The target is an aldehyde-activating protein from Hyphomonadaceae, or possibly one domain of it. The binding site runs along the exposed edge of a β-sheet and takes in nearby hydrophobic side chains, a short helix and a loop.

Target sequence: MSHTASCGCGQLKARCDGAPDSIVQCHCADCKKRSGSAFGLGAYYQGEAVTITGVSQRYIRKAASGADFIQFFCPNCATTLYWTTERHPSGVGIAAGAFDDLPDTEPVRSVFDNNRCAWLEPLKIPTFRKGRDSEQIR

Starting design, a 69-residue minibinder: QETQRFFLYANGVLAEIIVTREKDKNGKTLKTDVKIIWYRNGKEISEAEAKRRISAEDFEIIMRAAREQ

Co-folded model of the target and the binder:
Amino acid sequence: MSHTASCGCGQLKARCDGAPDSIVQCHCADCKKRSGSAFGLGAYYQGEAVTITGVSQRYIRKAASGADFIQFFCPNCATTLYWTTERHPSGVGIAAGAFDDLPDTEPVRSVFDNNRCAWLEPLKIPTFRKGRDSEQIR
Amino acid sequence: QETQRFFLYANGVLAEIIVTREKDKNGKTLKTDVKIIWYRNGKEISEAEAKRRISAEDFEIIMRAAREQ
């Protein structure tokens, strides 16, 4: 079964086969800035499961690990629909909020909880102070 | 001279389409050159390898995007 995510104007679309390998909640500053939200929410797939139609442009930044993090956005409406990283070169992240029909898959973890907005009640899921390899606090 | 870059993605293969337009002094396009660079897992691959890895339908979508420039 496939699921579709799209940018605001609809020209950039991701068709994703099946459920994502994981959905991850991230409170880091870069994810907040990328999404314009109190946290980022990424749906992660093997690249083989994803086809993206339409055209995108890229923005390259460094992740906390020092690895390249590459965001792809719609040049017409500015939605960042997907991203790739050097750390997981066979994978692709999809903006979970861009799905027309978000897969019914709870986030498997929350990362950078040290930067979670105080008004935001944490989810009852595995939670890490910083990245995945940091102190697990829940 | 003016260069645009845009990206398409299929089945783990990223296509970078590079469009270079040569302009006269009034901004009118004299010549358009289009180049595609293919990537998998962050590394450049040949067009033949890209064609083997992605569906014929998706490969044609990417090639059409380049031709329509």

All structures and effects on binding described here are computed, not measured. The binder's first strand pairs with the sheet edge, with backbone hydrogen bonds from binder F7 to target S56 and from binder Y9 to target I52. Every substitution is in the binder. Each variant is built from and compared with the reference, the best design so far, which is initially the starting design.

The first variant combines F7->Q and L8->F in the pairing strand. Binder F7 lies against target S56, Q57, R58 and F72, while L8 rests on target G54 and V55. Predicted affinity decreases, and the variant cannot be placed reliably on the target. Glutamine may be a poor replacement for a well-packed ring, but the larger residue at position 8 could also contribute.

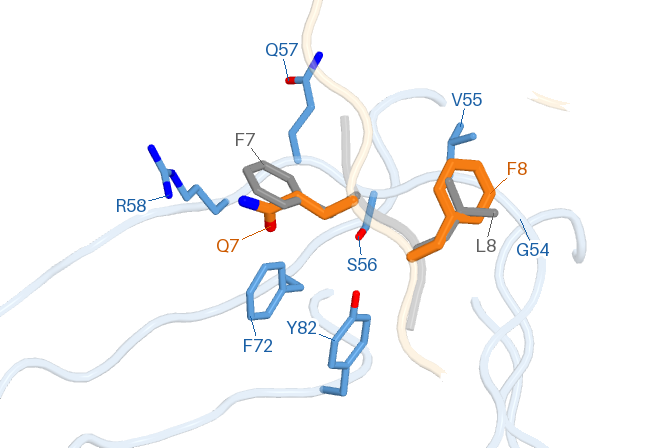
F7->Q and L8->F on the reference pose near target V55, S56, R58 and F72, with old side chains gray, new ones orange and target residues blue. In every panel, a dashed line is a polar contact in that particular model; the text follows the consensus of the predictions, so the two can differ.

The next variant pairs F7->Y, at the ring beside target R58 and F72, with N11->K. Binder N11, in the loop after the first strand, hydrogen-bonds to the backbone of target E48 and V50. The pair is predicted to stabilize the complex greatly and becomes the reference. Y7 retains the ring's contacts and adds a hydrogen bond to target R58. K11 keeps the backbone bond to target V50, lies along E48 and hydrogen-bonds to T51, despite the nearby positive charge of target R15. Either substitution could account for the gain.

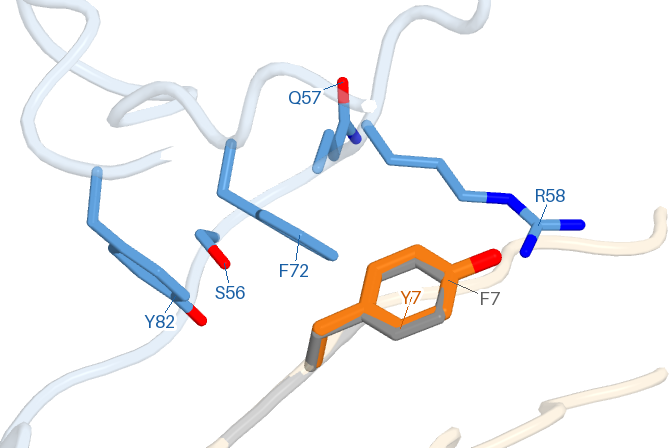
F7->Y with target S56, Q57, R58, F72 and Y82.

L8->I, N41->S and D58->E come together. Binder L8 contacts target G54 and V55, loop residue N41 sits against target P89 and S90, and D58, in the second helix, grazes target T51. Predicted affinity is essentially unchanged, so the reference stays. I8 still meets target V55, S41 hydrogen-bonds to the backbone of target P89, and E58 bonds to target T51 while K11 stops doing so. The exchanges may simply balance.

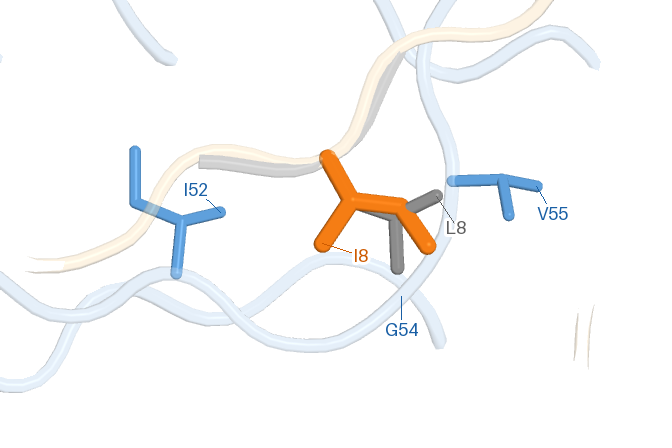
L8->I with target I52, G54 and V55.

Y7->D and K11->Y replace the ring against target R58 and F72 and the lysine against target E48 and T51. The combination is expected to hurt badly, and no dependable binding geometry emerges. Aspartate could in principle attract target R58, but it is probably too short and polar to cover the surface under the ring. The change at position 11 may share the blame.

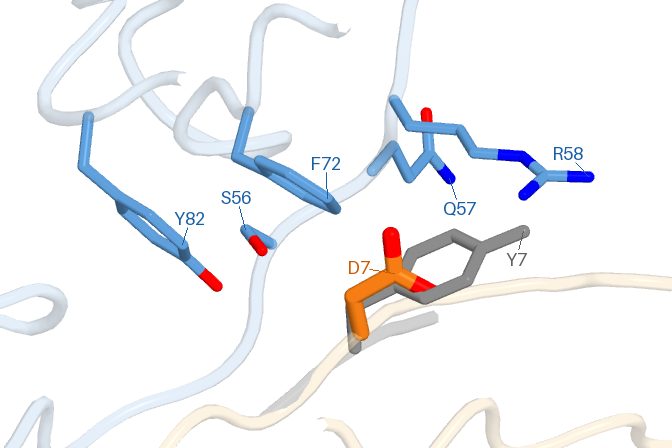
Y7->D on the reference pose near target S56, R58 and F72.

Another variant carries Y7->S, N41->I and D58->Q, altering the same ring, the loop contact with target P89 and S90, and the faint contact with target T51. Predicted affinity decreases sharply. The binder's placement is uncertain, so new contacts cannot be assigned. Loss of aromatic packing is a plausible cause, though it is not isolated here.

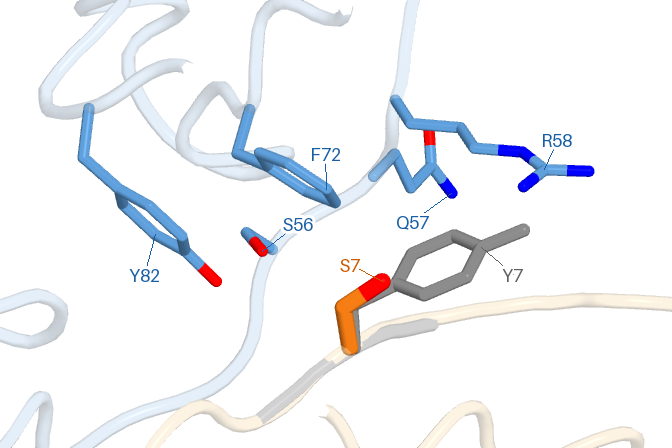
Y7->S on the reference pose near target Q57, R58 and F72.

R5->P, Y7->E and Y9->G all fall in the pairing strand. Binder R5 brushes target S56 and Q57, Y7 covers target R58 and F72, and Y9 nestles among target V50, I52, Y82 and V92. The set is predicted to destabilize the complex severely. The binder shifts: E7 forms a salt bridge with target R58, G9 pairs with target S56 instead of I52, and P5 has no lasting contact. Losing both rings probably removes the strand's anchors, and proline and glycine generally suit β-strands poorly.

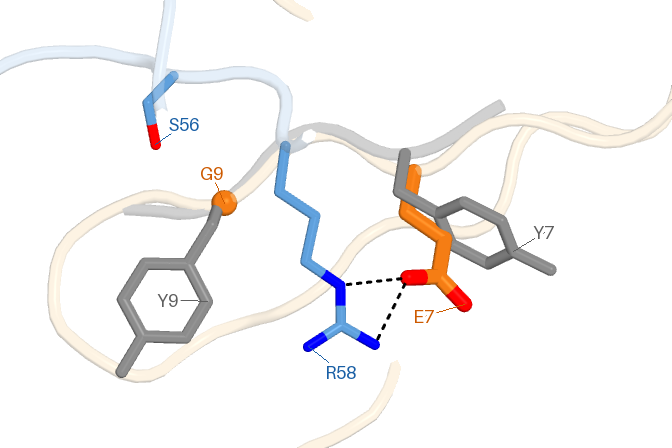
Y7->E and Y9->G near target S56 and R58, with the reference binder laid onto the variant's pose.

R5->T and K11->Y change the light contact with target S56 and Q57 and the loop contact with target E48, V50 and T51. A large decrease in predicted affinity follows. T5 only skims target Q57, while Y11 keeps the contacts with target E48 and V50 but lacks the bond to T51. These modest differences do not explain the size of the loss. Lysine's charge may suit the neighborhood of acidic target E48.

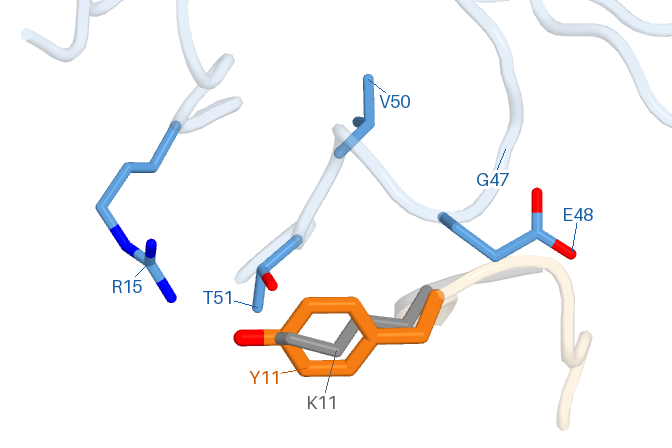
K11->Y with target R15, E48, V50 and T51.

With L8->K and K11->N, a charge replaces the leucine on target G54 and V55, and the lysine beside target E48 and T51 reverts to asparagine. This is expected to hurt substantially, and the modelled arrangement is unreliable. Lysine may be a poor partner for nonpolar target V55, and asparagine may be too short to lie along target E48.

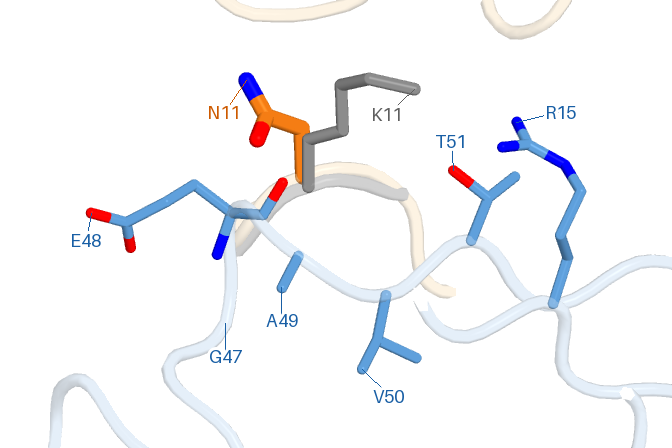
K11->N on the reference pose near target E48, V50 and T51.

E16->Q neutralizes a second-strand residue that forms a salt bridge with target R58, and N41->L changes the residue against target P89 and S90. Together they are predicted to destabilize the complex strongly. No clear pose results, leaving open whether the missing charge or the hydrophobic loop residue matters more.

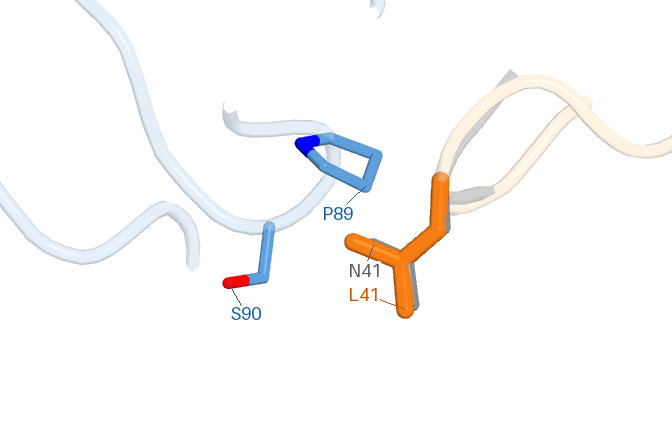
N41->L on the reference pose near target P89 and S90.

Y7->F and K11->N revert the side chains that hydrogen-bond to target R58 and T51, and E57->K reverses a helix charge with no regular target partner. Predicted affinity decreases steeply. The binder docks differently, with the F7 backbone bonded to target R58 and neither N11 nor K57 making a persistent contact. The result fits a reversal of the earlier gain, although E57->K may add an effect of its own.

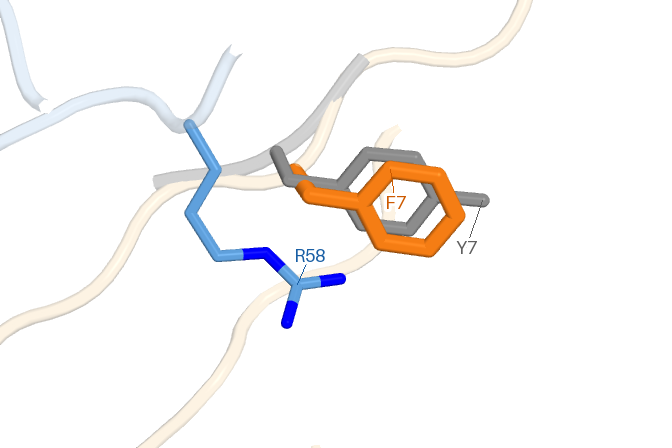
Y7->F near target R58, with the reference binder laid onto the variant's pose.

Y7->F is next combined with F6->L. Binder F6 lightly touches target V55 and S56, and Y7 supplies both ring packing and a hydrogen bond to target R58. The pair is expected to help and is carried forward as the reference. F7 keeps the packing and the bonds to target S56, while L6 just reaches target V55, S56 and Q57. The tyrosine hydroxyl thus appears dispensable, which points toward K11 in the earlier gain. The contacts do not explain the present improvement, especially as binder R5 now lies near the like charge of target R58.

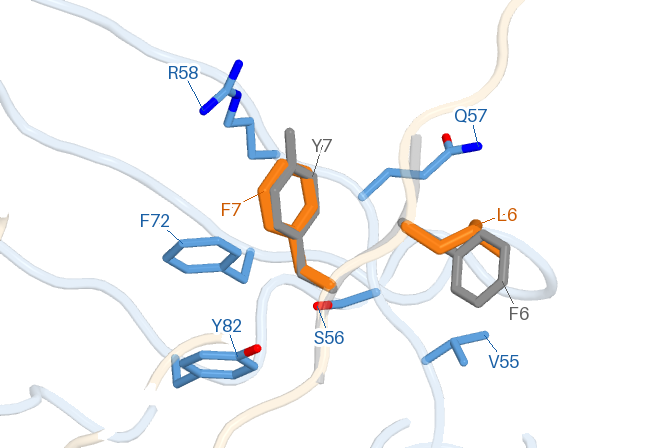
Y7->F and F6->L with target V55, S56, Q57, R58 and F72.

L6->Y, F7->E and D58->E alter the leucine near target V55, the ring on target R58 and F72, and the aspartate near target T51. The predicted result is a much less stable complex. In a changed pose, Y6 leans on target Q57, E7 forms a salt bridge with target R58, and E58 meets target G54 and V55. Again, an ion pair at position 7 seems unable to stand in for the ring.

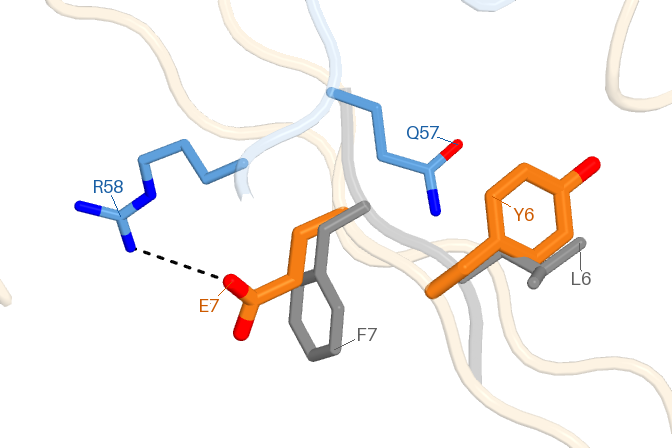
F7->E and L6->Y near target Q57 and R58, with the reference binder laid onto the variant's pose.

A further variant makes L6->F, F7->I and E16->K, at the light contact with target V55, the ring contact with target F72 and the salt bridge to target R58. It is expected to hurt greatly, and its position on the target is poorly defined. Isoleucine is hydrophobic but lacks a flat face, and K16 may repel target R58, so either could be responsible.

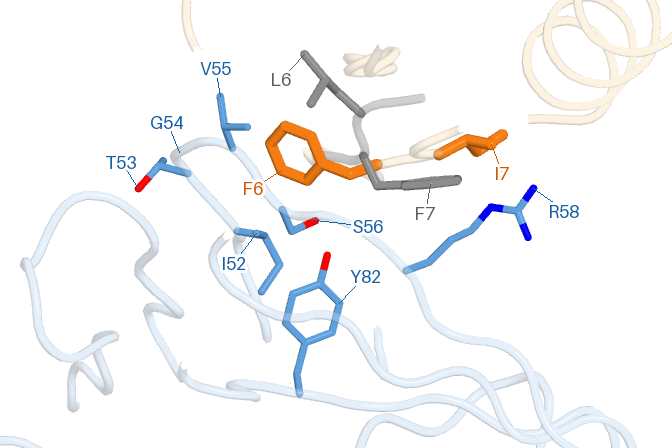
F7->I and L6->F with target V55, S56, R58 and Y82.

G12->A, L14->F and N41->T lie outside the pairing strand. Binder G12 makes a backbone hydrogen bond with target G47, L14 touches target F72, and N41 meets target P89 and S90. Predicted affinity decreases markedly, with no trustworthy pose to inspect. The turn may need glycine's backbone freedom, or phenylalanine may crowd target F72, but the three effects cannot be separated.

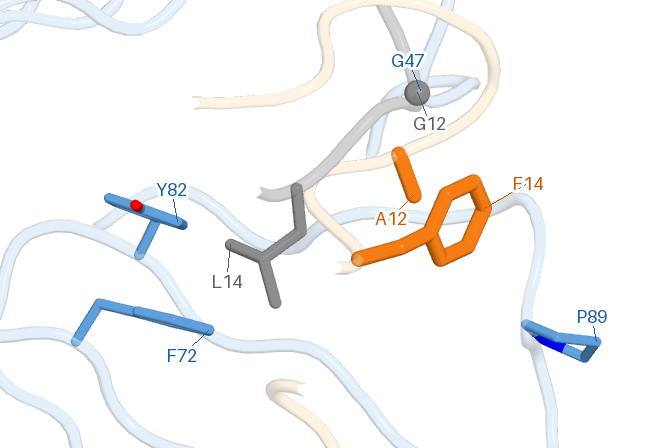
G12->A and L14->F with target G47, F72, Y82 and P89.

R5->E, A10->V and I17->L are made together. Binder R5 sits near positively charged target R58, A10 grazes target V50 and T51, and I17 has no consistent target contact. Predicted affinity increases, and this variant becomes the reference. E5 forms a salt bridge with target R58, V10 remains a marginal contact, and L17 stays off the interface. Elsewhere, binder L6 settles on target V55 and binder I61 on target T53, while Y9 loses its packing with target V50 and K11 its bond to target T51. Turning repulsion into attraction is a likely contributor, and valine's preference for strands may also help.

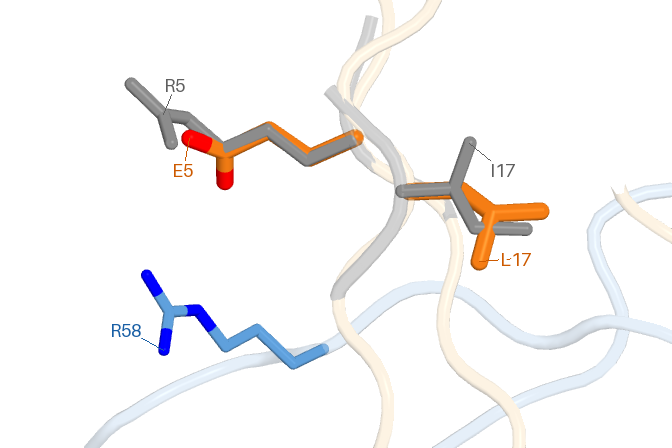
R5->E and I17->L with target R58.

L6->F, F7->S and D58->M replace the leucine on target V55, the ring spanning target S56, Q57, R58 and F72, and the aspartate near target T51. They are predicted to destabilize the complex considerably. S7 keeps the hydrogen bonds to target S56 but packs only against F72. F6 and M58 make glancing contacts, and binder I61 leaves target T53. New contacts, including a salt bridge from binder K11 to target D17, do not compensate, suggesting that strand pairing needs side-chain packing to support it.

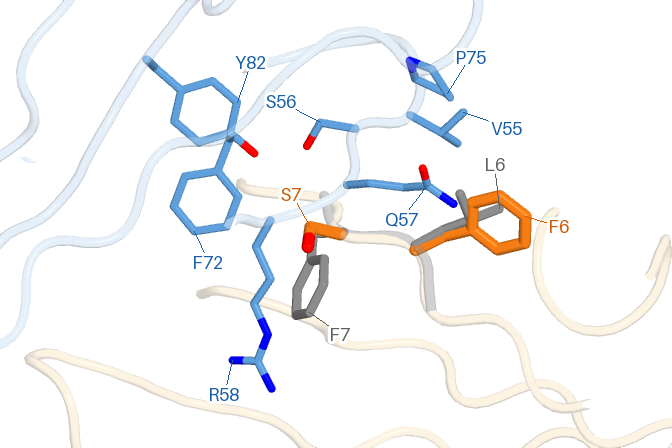
F7->S and L6->F with target V55, S56, Q57, R58 and F72.

The best design overall carries R5->E, F6->L, A10->V, N11->K and I17->L relative to the start. Its predicted affinity is far higher, and its interface is modelled with confidence.

Final sequence: QETQELFLYVKGVLAELIVTREKDKNGKTLKTDVKIIWYRNGKEISEAEAKRRISAEDFEIIMRAAREQ

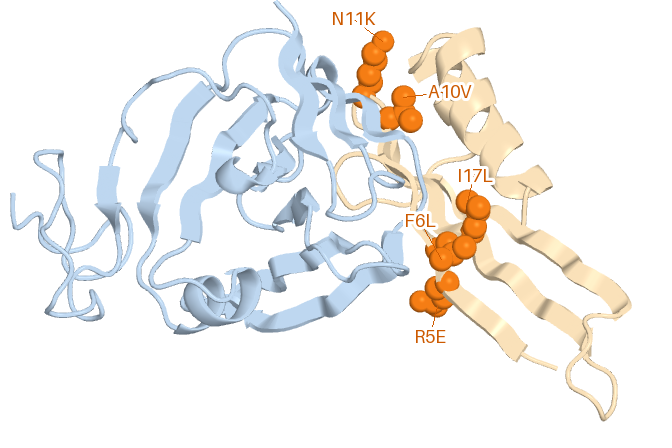
The whole final complex, with the target pale blue, the binder pale orange and side chains that differ from the start as orange spheres.

For this target, the predictions favor a binder strand and turn whose backbone pairs with target S56, I52, V50 and G47 through positions 7, 9, 11 and 12. Binder position 7 does best with phenylalanine or tyrosine lying across target R58 and F72, and position 11 with lysine beside target E48. The favored designs also keep Y9 against target I52, Y82 and V92, glycine at 12 and leucine at 14, although these are changed only alongside other residues. Aliphatic side chains at binder positions 6, 8 and 61 cover target V55 and T53. Around the rim, the predictions favor an acidic binder residue such as E5 near target R58, binder R40 opposite target E48, and asparagine or serine at binder position 41 beside target P89.

The clearest thing to avoid is a nonaromatic residue at binder position 7, even one that can form a salt bridge. With less certainty, since the substitutions come in groups, the predictions also disfavor replacing K11, putting proline or glycine in the pairing strand, placing lysine or phenylalanine at position 8, removing the acid at 16, and using a large hydrophobic residue at 41.